Target, a DUF3783 domain-containing protein from Terrisporobacter sp.: MSFEKLNQSSISNINDRSCMIIVNFNKKECSMIKNIGRLVGIKDFIFVDSKSGKTIIKDILNDSISDDNEEVWTNKALIFNNITQLKINGFLDSLKKMKMARPLSAVVTDTTIDWTLNKLVYNLIQERQALKSGQTLNH

Starting binder, a nanobody: QVQLVESGGGLVQAGGSLRLSCAASGITVRFFIMAWYRQDPGKQRALVARIELEGDTKYDDSVKGRFTISRDNAKNTVHLQMNSLKPEDTAVYYCNAAMLADGKKYWGQGTQVTVSS

Predicted structure:
């Protein structure tokens, strides 16, 4: 082990905040999301829409959100930060039972924390399409 | 089933070059964050180089200007061009793929790089 790794970890762009970033959901849907979250043990939510698309994920997690993005997109996304996979799965399973269209989902990592919301959502769309194409190719 | 297979490691003299290759199956490298990690005995794996879906790259400071990560989407492979090798570059190198949706990581078996002085 080297002190360089500890310094990199302590300088980490990974935020210790256990929260969800909720993207492009309407008021009624946001209320439903909060209720589901509380049932699975997620209590901290950050609500944004495409106007925050130029904000870096790290800055969203630090409540430093701008609304200067003129690009309009309506994709719904759930972004989980410092939340266990068990809670994520429980949340998504509950959401599926509510007959909502499956939103994009992501986990914040040391790579994605430095991305803008625009970049993250764009890449989530690409990943979802690639996974569908992989299933088709297995036929 | 995701499989990553590294090749191209070996013994090389300081100042020399090696090109590592990672052949992927079960995933399309174009749509994953692809990376090379190294592991020294008794230590955790450390990032060497990463390439993102749109081609942006990140390098550990110790390898900047000497190593280049690249992706060949047609062959579904990722490469690490290692130039100006130093004895400190000696390690087992691992190919890695990371999924955005859940952060899950896939690993190869690793390939040994040994740089003699």
């Amino acid at each position: 082990m080297s002190f360089e790794k500890l310094n990199q970890s302590s300088i980490s762009n990974i935020n210790d905040r256990s929260c969800m970033i909720i993207v492009n959901f309407n008021k009624k849907e946001c209320s439903m999301i909060k209720n589901i979250g509380r049932l699975v043990g997620i209590k901290d939510f950050i609500f944004v829409d495409s106007k925050s698309g130029k904000t870096i994920i790290k800055d969203i997690l630090n409540d430093s959100i701008s609304d200067d993005n003129e690009e309009v997109w309506t994709n719904k996304a759930l972004i989980f930060n410092n939340i266990t996979q068990l809670k994520i799965n429980g949340f998504l399973d509950s959401l599926k039972k509510m007959k909502m269209a499956r939103p994009l989902s992501a986990v914040v990592t040391d790579t994605t924390i430095d991305w803008t919301l625009n970049k993250l959502v764009y890449n989530l769309i690409q990943e979802r399409q690639a996974l569908k194409s992989g299933q088709t190719l297995n036929h | 089933q995701v499989q990553l297979v590294e090749s191209g490691g070996g013994l090389v003299q300081a100042g020399g070059s090696l090109r590592l290759s990672c052949a992927a199956s079960g995933i399309t490298v174009r749509f994953f964050i692809m990376a090379w990690y190294r592991q020294d005995p008794g230590k955790q794996r450390a990032l060497v180089a990463r390439i993102e879906l749109e081609g942006d790259t990140k390098y550990d400071d110790s390898v900047k200007g000497r190593f280049t990560i690249s992706r060949d989407n047609a062959k579904n492979t990722v490469h690490l061009q290692m130039n100006s090798l130093k004895p400190e570059d000696t390690a087992v190198y691992y190919c890695n793929a990371a999924m955005l949706a859940d952060g899950k990581k896939y690993w190869g078996q690793g390939t040994q790089v040994t740089v003699s002085s």

The site centers on a target helix running through Lys119, Asn123, Glu127 and Ala130, with Thr111 and Trp115 in a neighboring loop and Val107 on a strand. The nanobody, numbered sequentially, meets it with its binding loops, CDR1, CDR2 and CDR3. The complexes are computer models, so every outcome is predicted rather than measured. Each round mutates the parent sequence, the best design so far, and is compared with it.

## Round 1

Q: Give me a call on Leu100Asp/Gly103Pro: keep, cut, or indifferent?

A: Cut; predicted binding worsens sharply, with no reliable pose. In the parent, CDR3's Leu100 lies against target Trp115, Asn123, Leu124 and Glu127, and its backbone hydrogen-bonds to target Val107 and Glu127. Aspartate may pay dearly for burying charge there. Proline, replacing a glycine that only grazes the target, may also distort the loop.

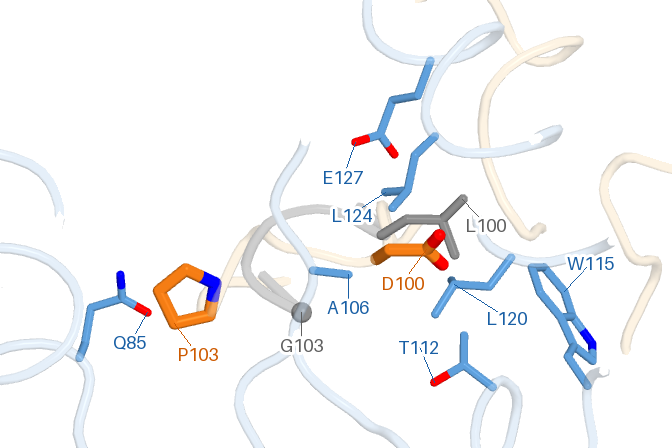
Leu100Asp/Gly103Pro laid onto the parent's pose near target Trp115, Leu124 and Glu127, with old side chains gray, new ones orange and target residues blue. Here and below, any dashes link polar atoms that lie close in one sampled model; the text counts only contacts that most of the models share.

## Round 2

Q: Tighter or looser binding after Ala101Leu?

A: Much looser, by prediction. The binder's Ala101 hydrogen-bonds to target Glu127 through its backbone, which leucine could also do. Yet the variant finds no convincing pose, and the contacts do not say why.

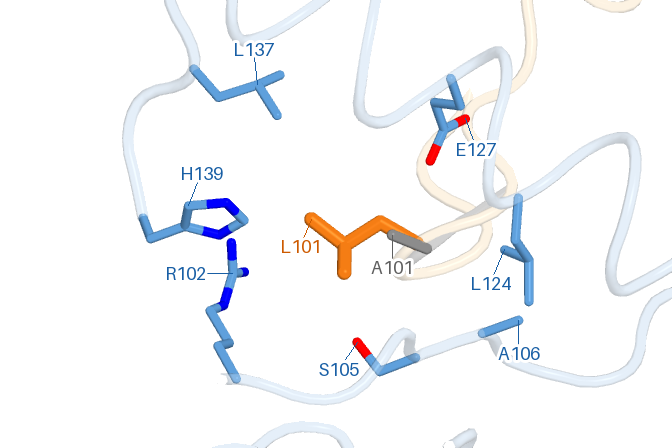
Ala101Leu near target Ala106, Leu124 and Glu127.

## Round 3

Q: Does Asp102Arg improve binding, or is it a liability?

A: It's a predicted liability. CDR3's Asp102 only brushes target Gln85 and Val107. Arginine hydrogen-bonds to target Asn89 and rests on target Leu92, but the pose shifts, so reaching these partners may compromise the fit elsewhere.

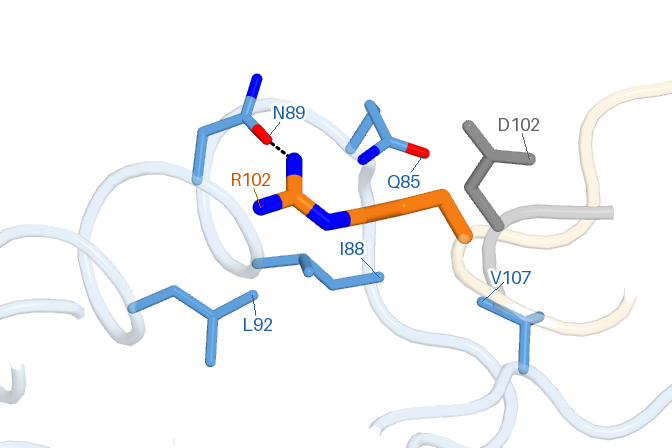
Asp102Arg near target Gln85, Asn89 and Leu92.

## Round 4

Q: Tell me whether Phe32Ile/Arg50Thr/Leu100Asn affects how the binder binds the target.

A: It doesn't appear to change predicted strength, though the pose moves. The binder's Asn100 preserves the backbone bonds and adds a side-chain hydrogen bond to target Glu127. Position 32 stays peripheral, and Thr50 gives up arginine's hydrogen bond to target Thr111. The binder's Asp56 loses its salt bridge to target Lys119, while its Ile27 and Thr28 gain contact with target Ala130. Gains and losses may cancel, and the parent stays.

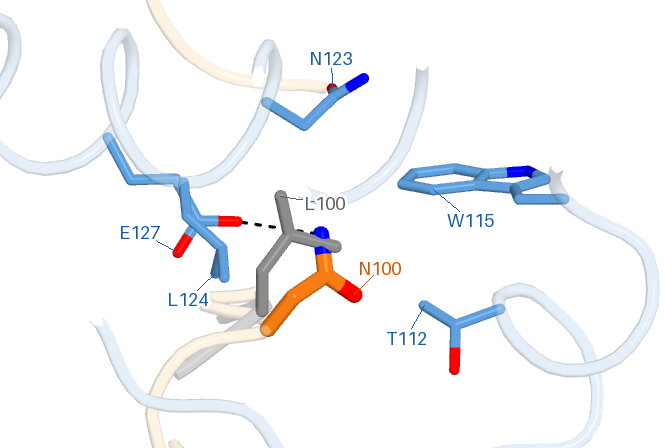
Leu100Asn near target Thr112, Trp115 and Glu127.

## Round 5

Q: What's the binding outcome of Phe31Leu/Arg50Tyr/Leu53Ile?

A: A large predicted reduction, with no dependable pose. In the parent, Phe31 covers target Gln126 and Ala130, Arg50 bonds to target Thr111, and Leu53 touches target Asn123. All the CDR1 and CDR2 positions involved change shape together, so no single mutation can be blamed.

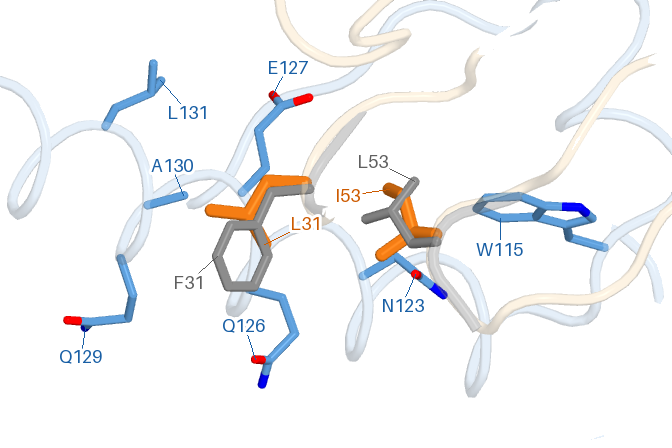
Phe31Leu/Leu53Ile laid onto the parent's pose near target Asn123, Gln126 and Ala130.

## Round 6

Q: Could Arg50Leu/Glu52Ser give the binder a tighter hold on the target?

A: No, the modeled hold is far looser, without a settled pose. CDR2's Glu52 hydrogen-bonds to target Trp115 and forms a salt bridge with target Lys119. Serine is short and uncharged, and leucine cannot make Arg50's hydrogen bond to target Thr111. Removing these polar links together may be too much.

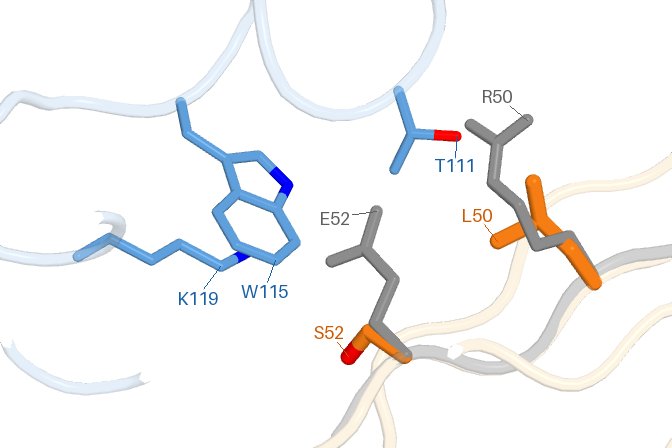
Arg50Leu/Glu52Ser laid onto the parent's pose near target Thr111, Trp115 and Lys119.

## Round 7

Q: Keep, cut, or indifferent on Ile33Val/Asp56Ser/Gly103Ala?

A: Cut; computed binding falls steeply and no pose is trustworthy. Valine shortens the binder's Ile33, which packs against target Thr111 and Trp115. Serine removes the charge paired with target Lys119, and alanine restricts a flexible CDR3 glycine. Any of these could contribute.

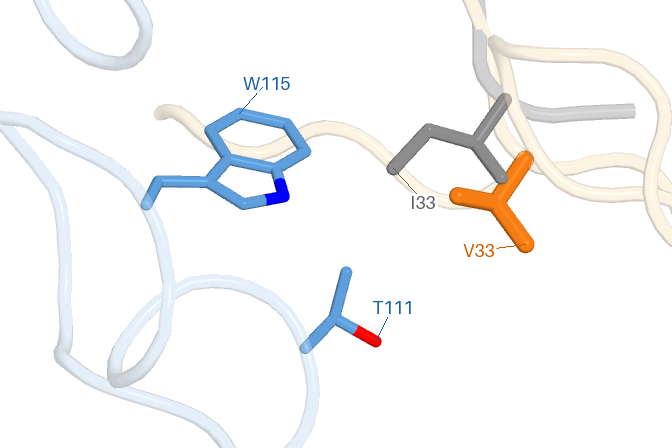
Ile33Val near target Thr111 and Trp115.

## Round 8

Q: Is binding tighter or looser with Ile33Phe/Arg50Ala/Asp56Glu?

A: Far looser in the model, which yields no credible pose. The binder's Ile33 and Arg50 both touch target Thr111, and enlarging one while truncating the other may spoil that fit. Glutamate retains the charge that pairs with target Lys119, but reaches farther.

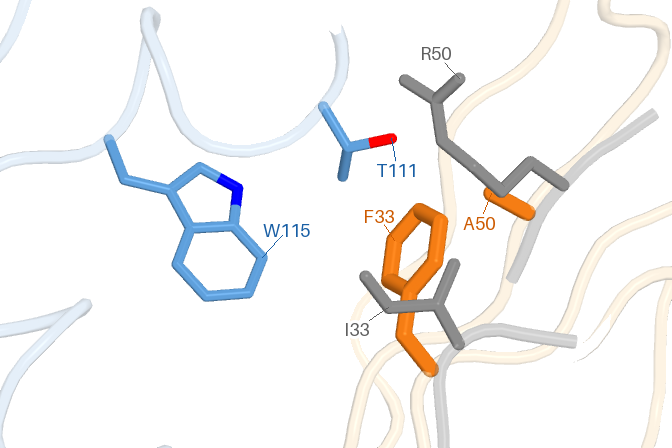
Ile33Phe/Arg50Ala near target Thr111 and Trp115.

## Round 9

Q: Does Phe32Ile/Ile33Thr/Ala101Pro help binding, or is it a liability?

A: It's a severe predicted liability, leaving the pose uncertain. Proline lacks the backbone NH with which the binder's Ala101 can bond to target Glu127. Threonine offers less nonpolar surface to target Trp115 than isoleucine does. These are likelier causes than Phe32Ile, which is tolerated in round 4.

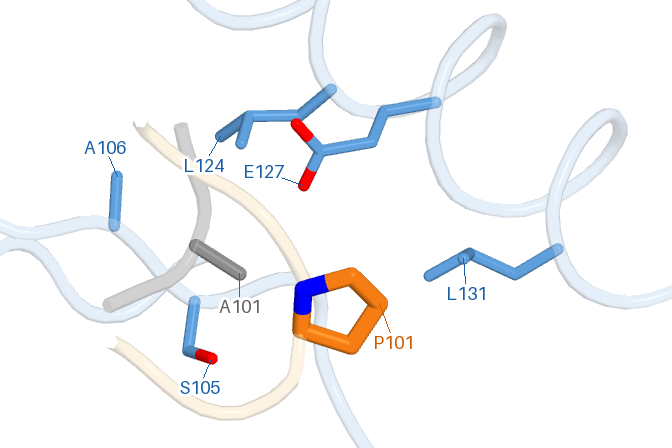
Ala101Pro laid onto the parent's pose near target Ala106, Leu124 and Glu127.

## Round 10

Q: Tell me whether Asp56Trp/Ala101Trp affects binding.

A: It doesn't appear to, by prediction, so the parent stays. The binder's Trp56 only skims target Lys119, giving up the salt bridge, while its Trp101 keeps the backbone bond to target Glu127. The pose shifts, and CDR2's Glu54 gains a hydrogen bond to target Tyr122. Since tryptophan is accommodated here, size alone cannot explain round 2.

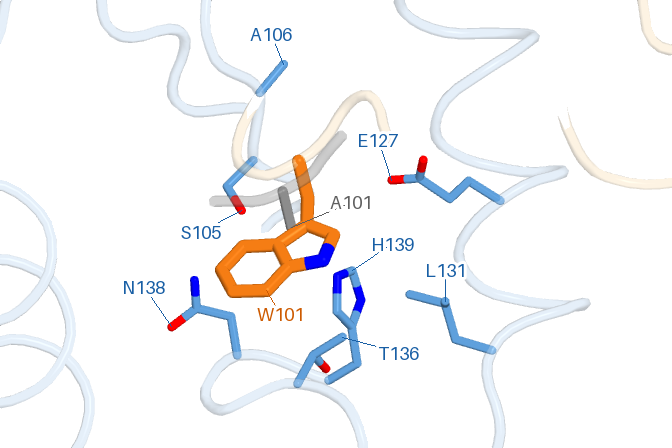
Ala101Trp near target Ala106, Glu127 and Leu131.

## Round 11

Q: What's the binding outcome of Leu100Arg?

A: A steep predicted reduction, with no stable placement. The binder's Leu100 nestles between target Trp115 and Leu124. Uncharged asparagine is tolerated there in round 4, so the trouble is probably arginine's length or charge rather than polarity as such.

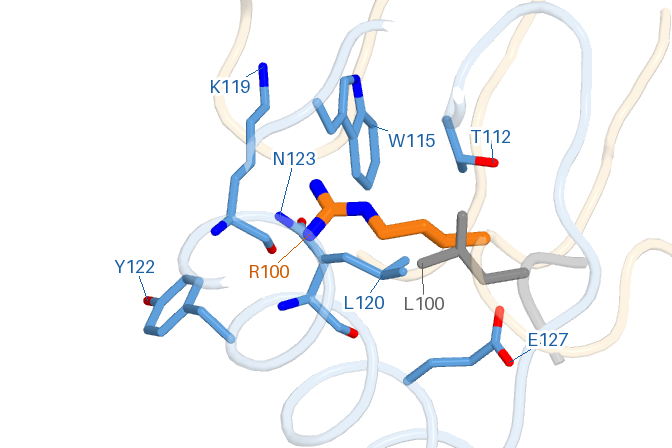
Leu100Arg laid onto the parent's pose near target Trp115, Asn123 and Glu127.

## Round 12

Q: Could Phe31Asp give the binder a tighter hold?

A: Yes, a tighter predicted hold, and this becomes the parent sequence. CDR1's Asp31 still touches target Ala130 but loses phenylalanine's contact with target Gln126. The pose shifts, and the binder's framework residues Arg38, Asp60 and Val63 meet target Phe3. The benefit may come from this repositioning more than from aspartate's own contacts.

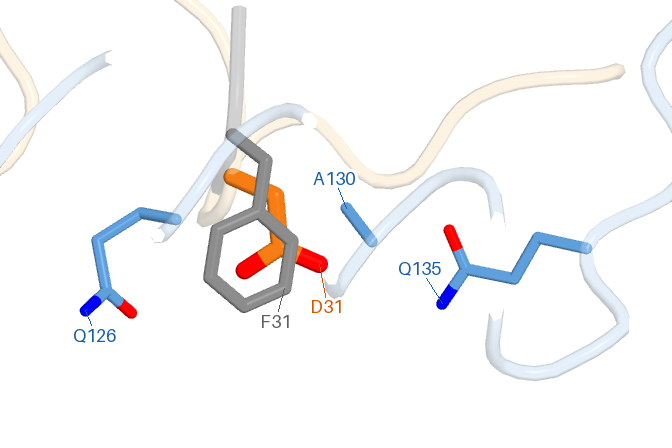
Phe31Asp near target Gln126, Ala130 and Gln135.

## Round 13

Q: Give me a call on Ala98Leu/Ala101Ser: keep, cut, or indifferent?

A: Keep; predicted binding improves, and both mutations carry forward. CDR3's Ala98 hardly reaches the target, whereas leucine packs against target Thr111. The binder's Ser101 retains the backbone bond to target Glu127 and adds one from its hydroxyl, a natural partner for a carboxylate. Either mutation may be responsible, and the gain comes even as the binder's Asp60 and Val63 leave target Phe3.

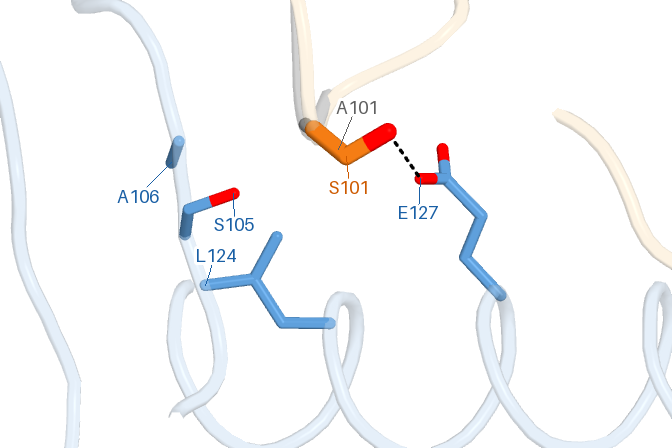
Ala101Ser near target Ala106, Leu124 and Glu127.

## Round 14

Q: Tighter or looser binding after Glu52Tyr/Leu53His/Met99Arg?

A: Tighter, by prediction, and all three join the parent sequence. The binder's Tyr52 trades a salt bridge with target Lys119 for a hydrogen bond, and lays its ring against target Trp115, Lys119 and Asn123. Its His53 hydrogen-bonds to target Glu127, which leucine's side chain cannot do. Its Arg99 loses methionine's packing on target Glu127 and Leu131, and Arg30 replaces Asp31 and Phe32 against target Ala130. The CDR2 rings look the likelier source of the gain, though neither is tested alone.

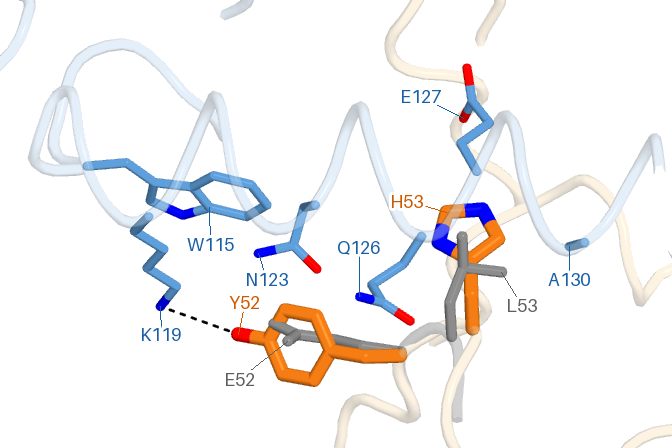
Glu52Tyr/Leu53His near target Trp115, Lys119 and Glu127, with the old binder laid onto the new pose.

## Round 15

Q: Does Ser101Met/Gly103Tyr improve binding, or is it a liability?

A: It's a major predicted liability, with no clear pose. Methionine removes the binder's hydroxyl bond to target Glu127. Tyrosine puts a large ring where glycine just grazes target Val107 and Thr109, possibly crowding CDR3 or altering its shape.

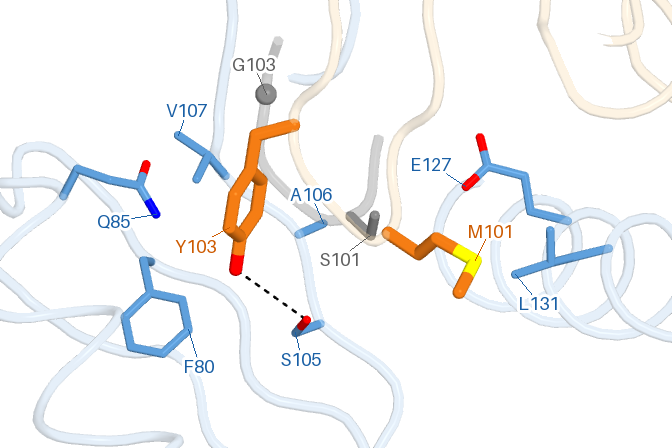
Ser101Met/Gly103Tyr near target Gln85, Val107 and Glu127.

## Round 16

Q: Tell me whether Asp31Phe/Ser101Ile/Gly103Val affects how the binder holds the target.

A: It seems to: predicted binding weakens greatly, and no reliable pose emerges. Phenylalanine reverses round 12 at a binder position now touching target Leu131, and isoleucine removes the hydroxyl bond to target Glu127. Valine's branched side chain may also constrain the loop at position 103. Their effects cannot be separated.

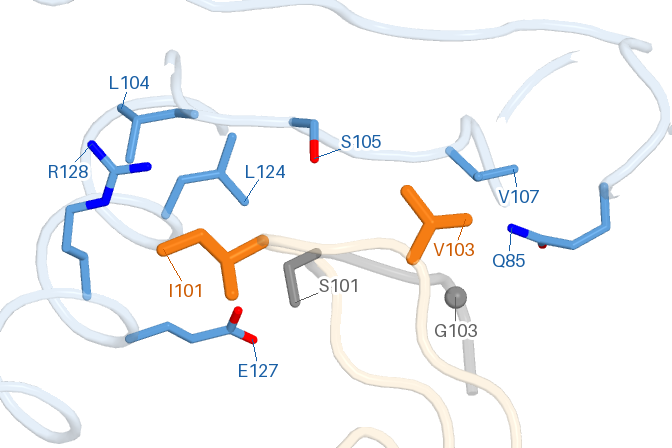
Ser101Ile/Gly103Val near target Val107, Leu124 and Glu127.

## Round 17

Q: What's the binding outcome of Leu100Ile/Asp102Glu?

A: No meaningful predicted shift, so the parent stays. The binder's Ile100 preserves leucine's backbone bonds and packing and also touches target Thr112, while its Glu102 remains peripheral. CDR2's His53 loses its bond to target Glu127 and CDR1's Arg30 leaves target Ala130, perhaps offsetting any gain.

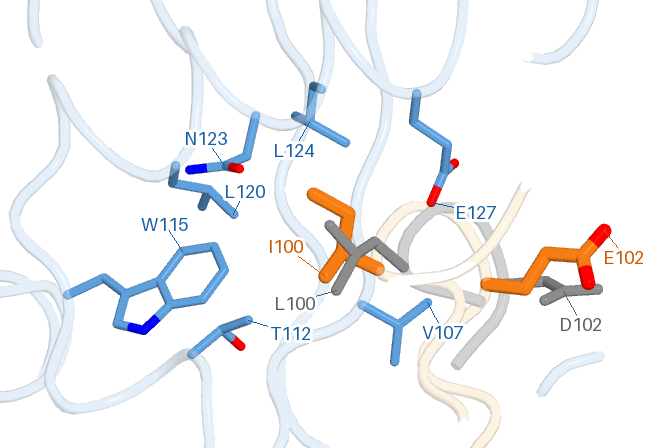
Leu100Ile/Asp102Glu near target Val107, Trp115 and Leu124.

## The resulting design

The best design comes from round 14 and carries Phe31Asp/Glu52Tyr/Leu53His/Ala98Leu/Met99Arg/Ala101Ser. Its interface is modeled with confidence, and it is predicted to bind far better than the starting nanobody.

Its sequence is: QVQLVESGGGLVQAGGSLRLSCAASGITVRDFIMAWYRQDPGKQRALVARIYHEGDTKYDDSVKGRFTISRDNAKNTVHLQMNSLKPEDTAVYYCNALRLSDGKKYWGQGTQVTVSS

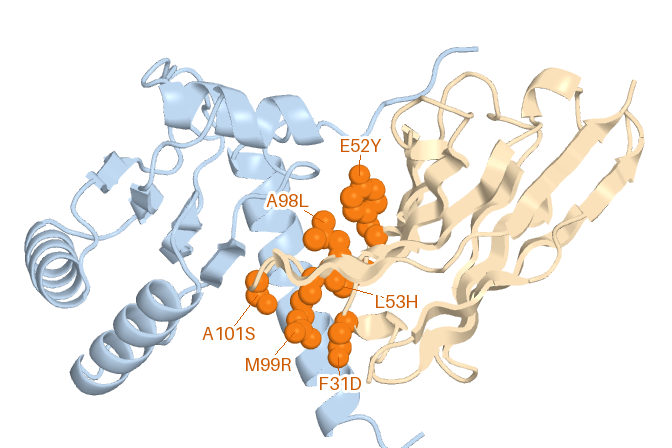
The whole final complex, with the target pale blue, the binder pale orange and side chains that differ from the start as orange spheres.

## What this target wants

The predictions favor a CDR3 whose backbone bonds to target Val107 and Glu127, with a medium-sized, uncharged side chain at binder position 100 against target Trp115. Leucine, isoleucine and asparagine all fit there. Target Glu127 appears to welcome hydrogen-bond donors, supplied by the binder's Ser101 and His53. Tyrosine at binder position 52 suits target Trp115 and Lys119, and leucine at 98 reaches target Thr111, though these gains all arrive in combinations.

At binder position 31, aspartate is favored over phenylalanine on its own evidence. In the final model, the framework also lies against the target's N-terminal Phe3 through Leu6, although those contacts vary between rounds.

The predictions argue against arginine at binder positions 100 and 102 and leucine at 101, each tested alone, and less directly against aspartate at 100 and proline at 101. They also favor leaving the binder's Ile33 and Gly103 in place: every variant that replaces either fares far worse, though always with other mutations present.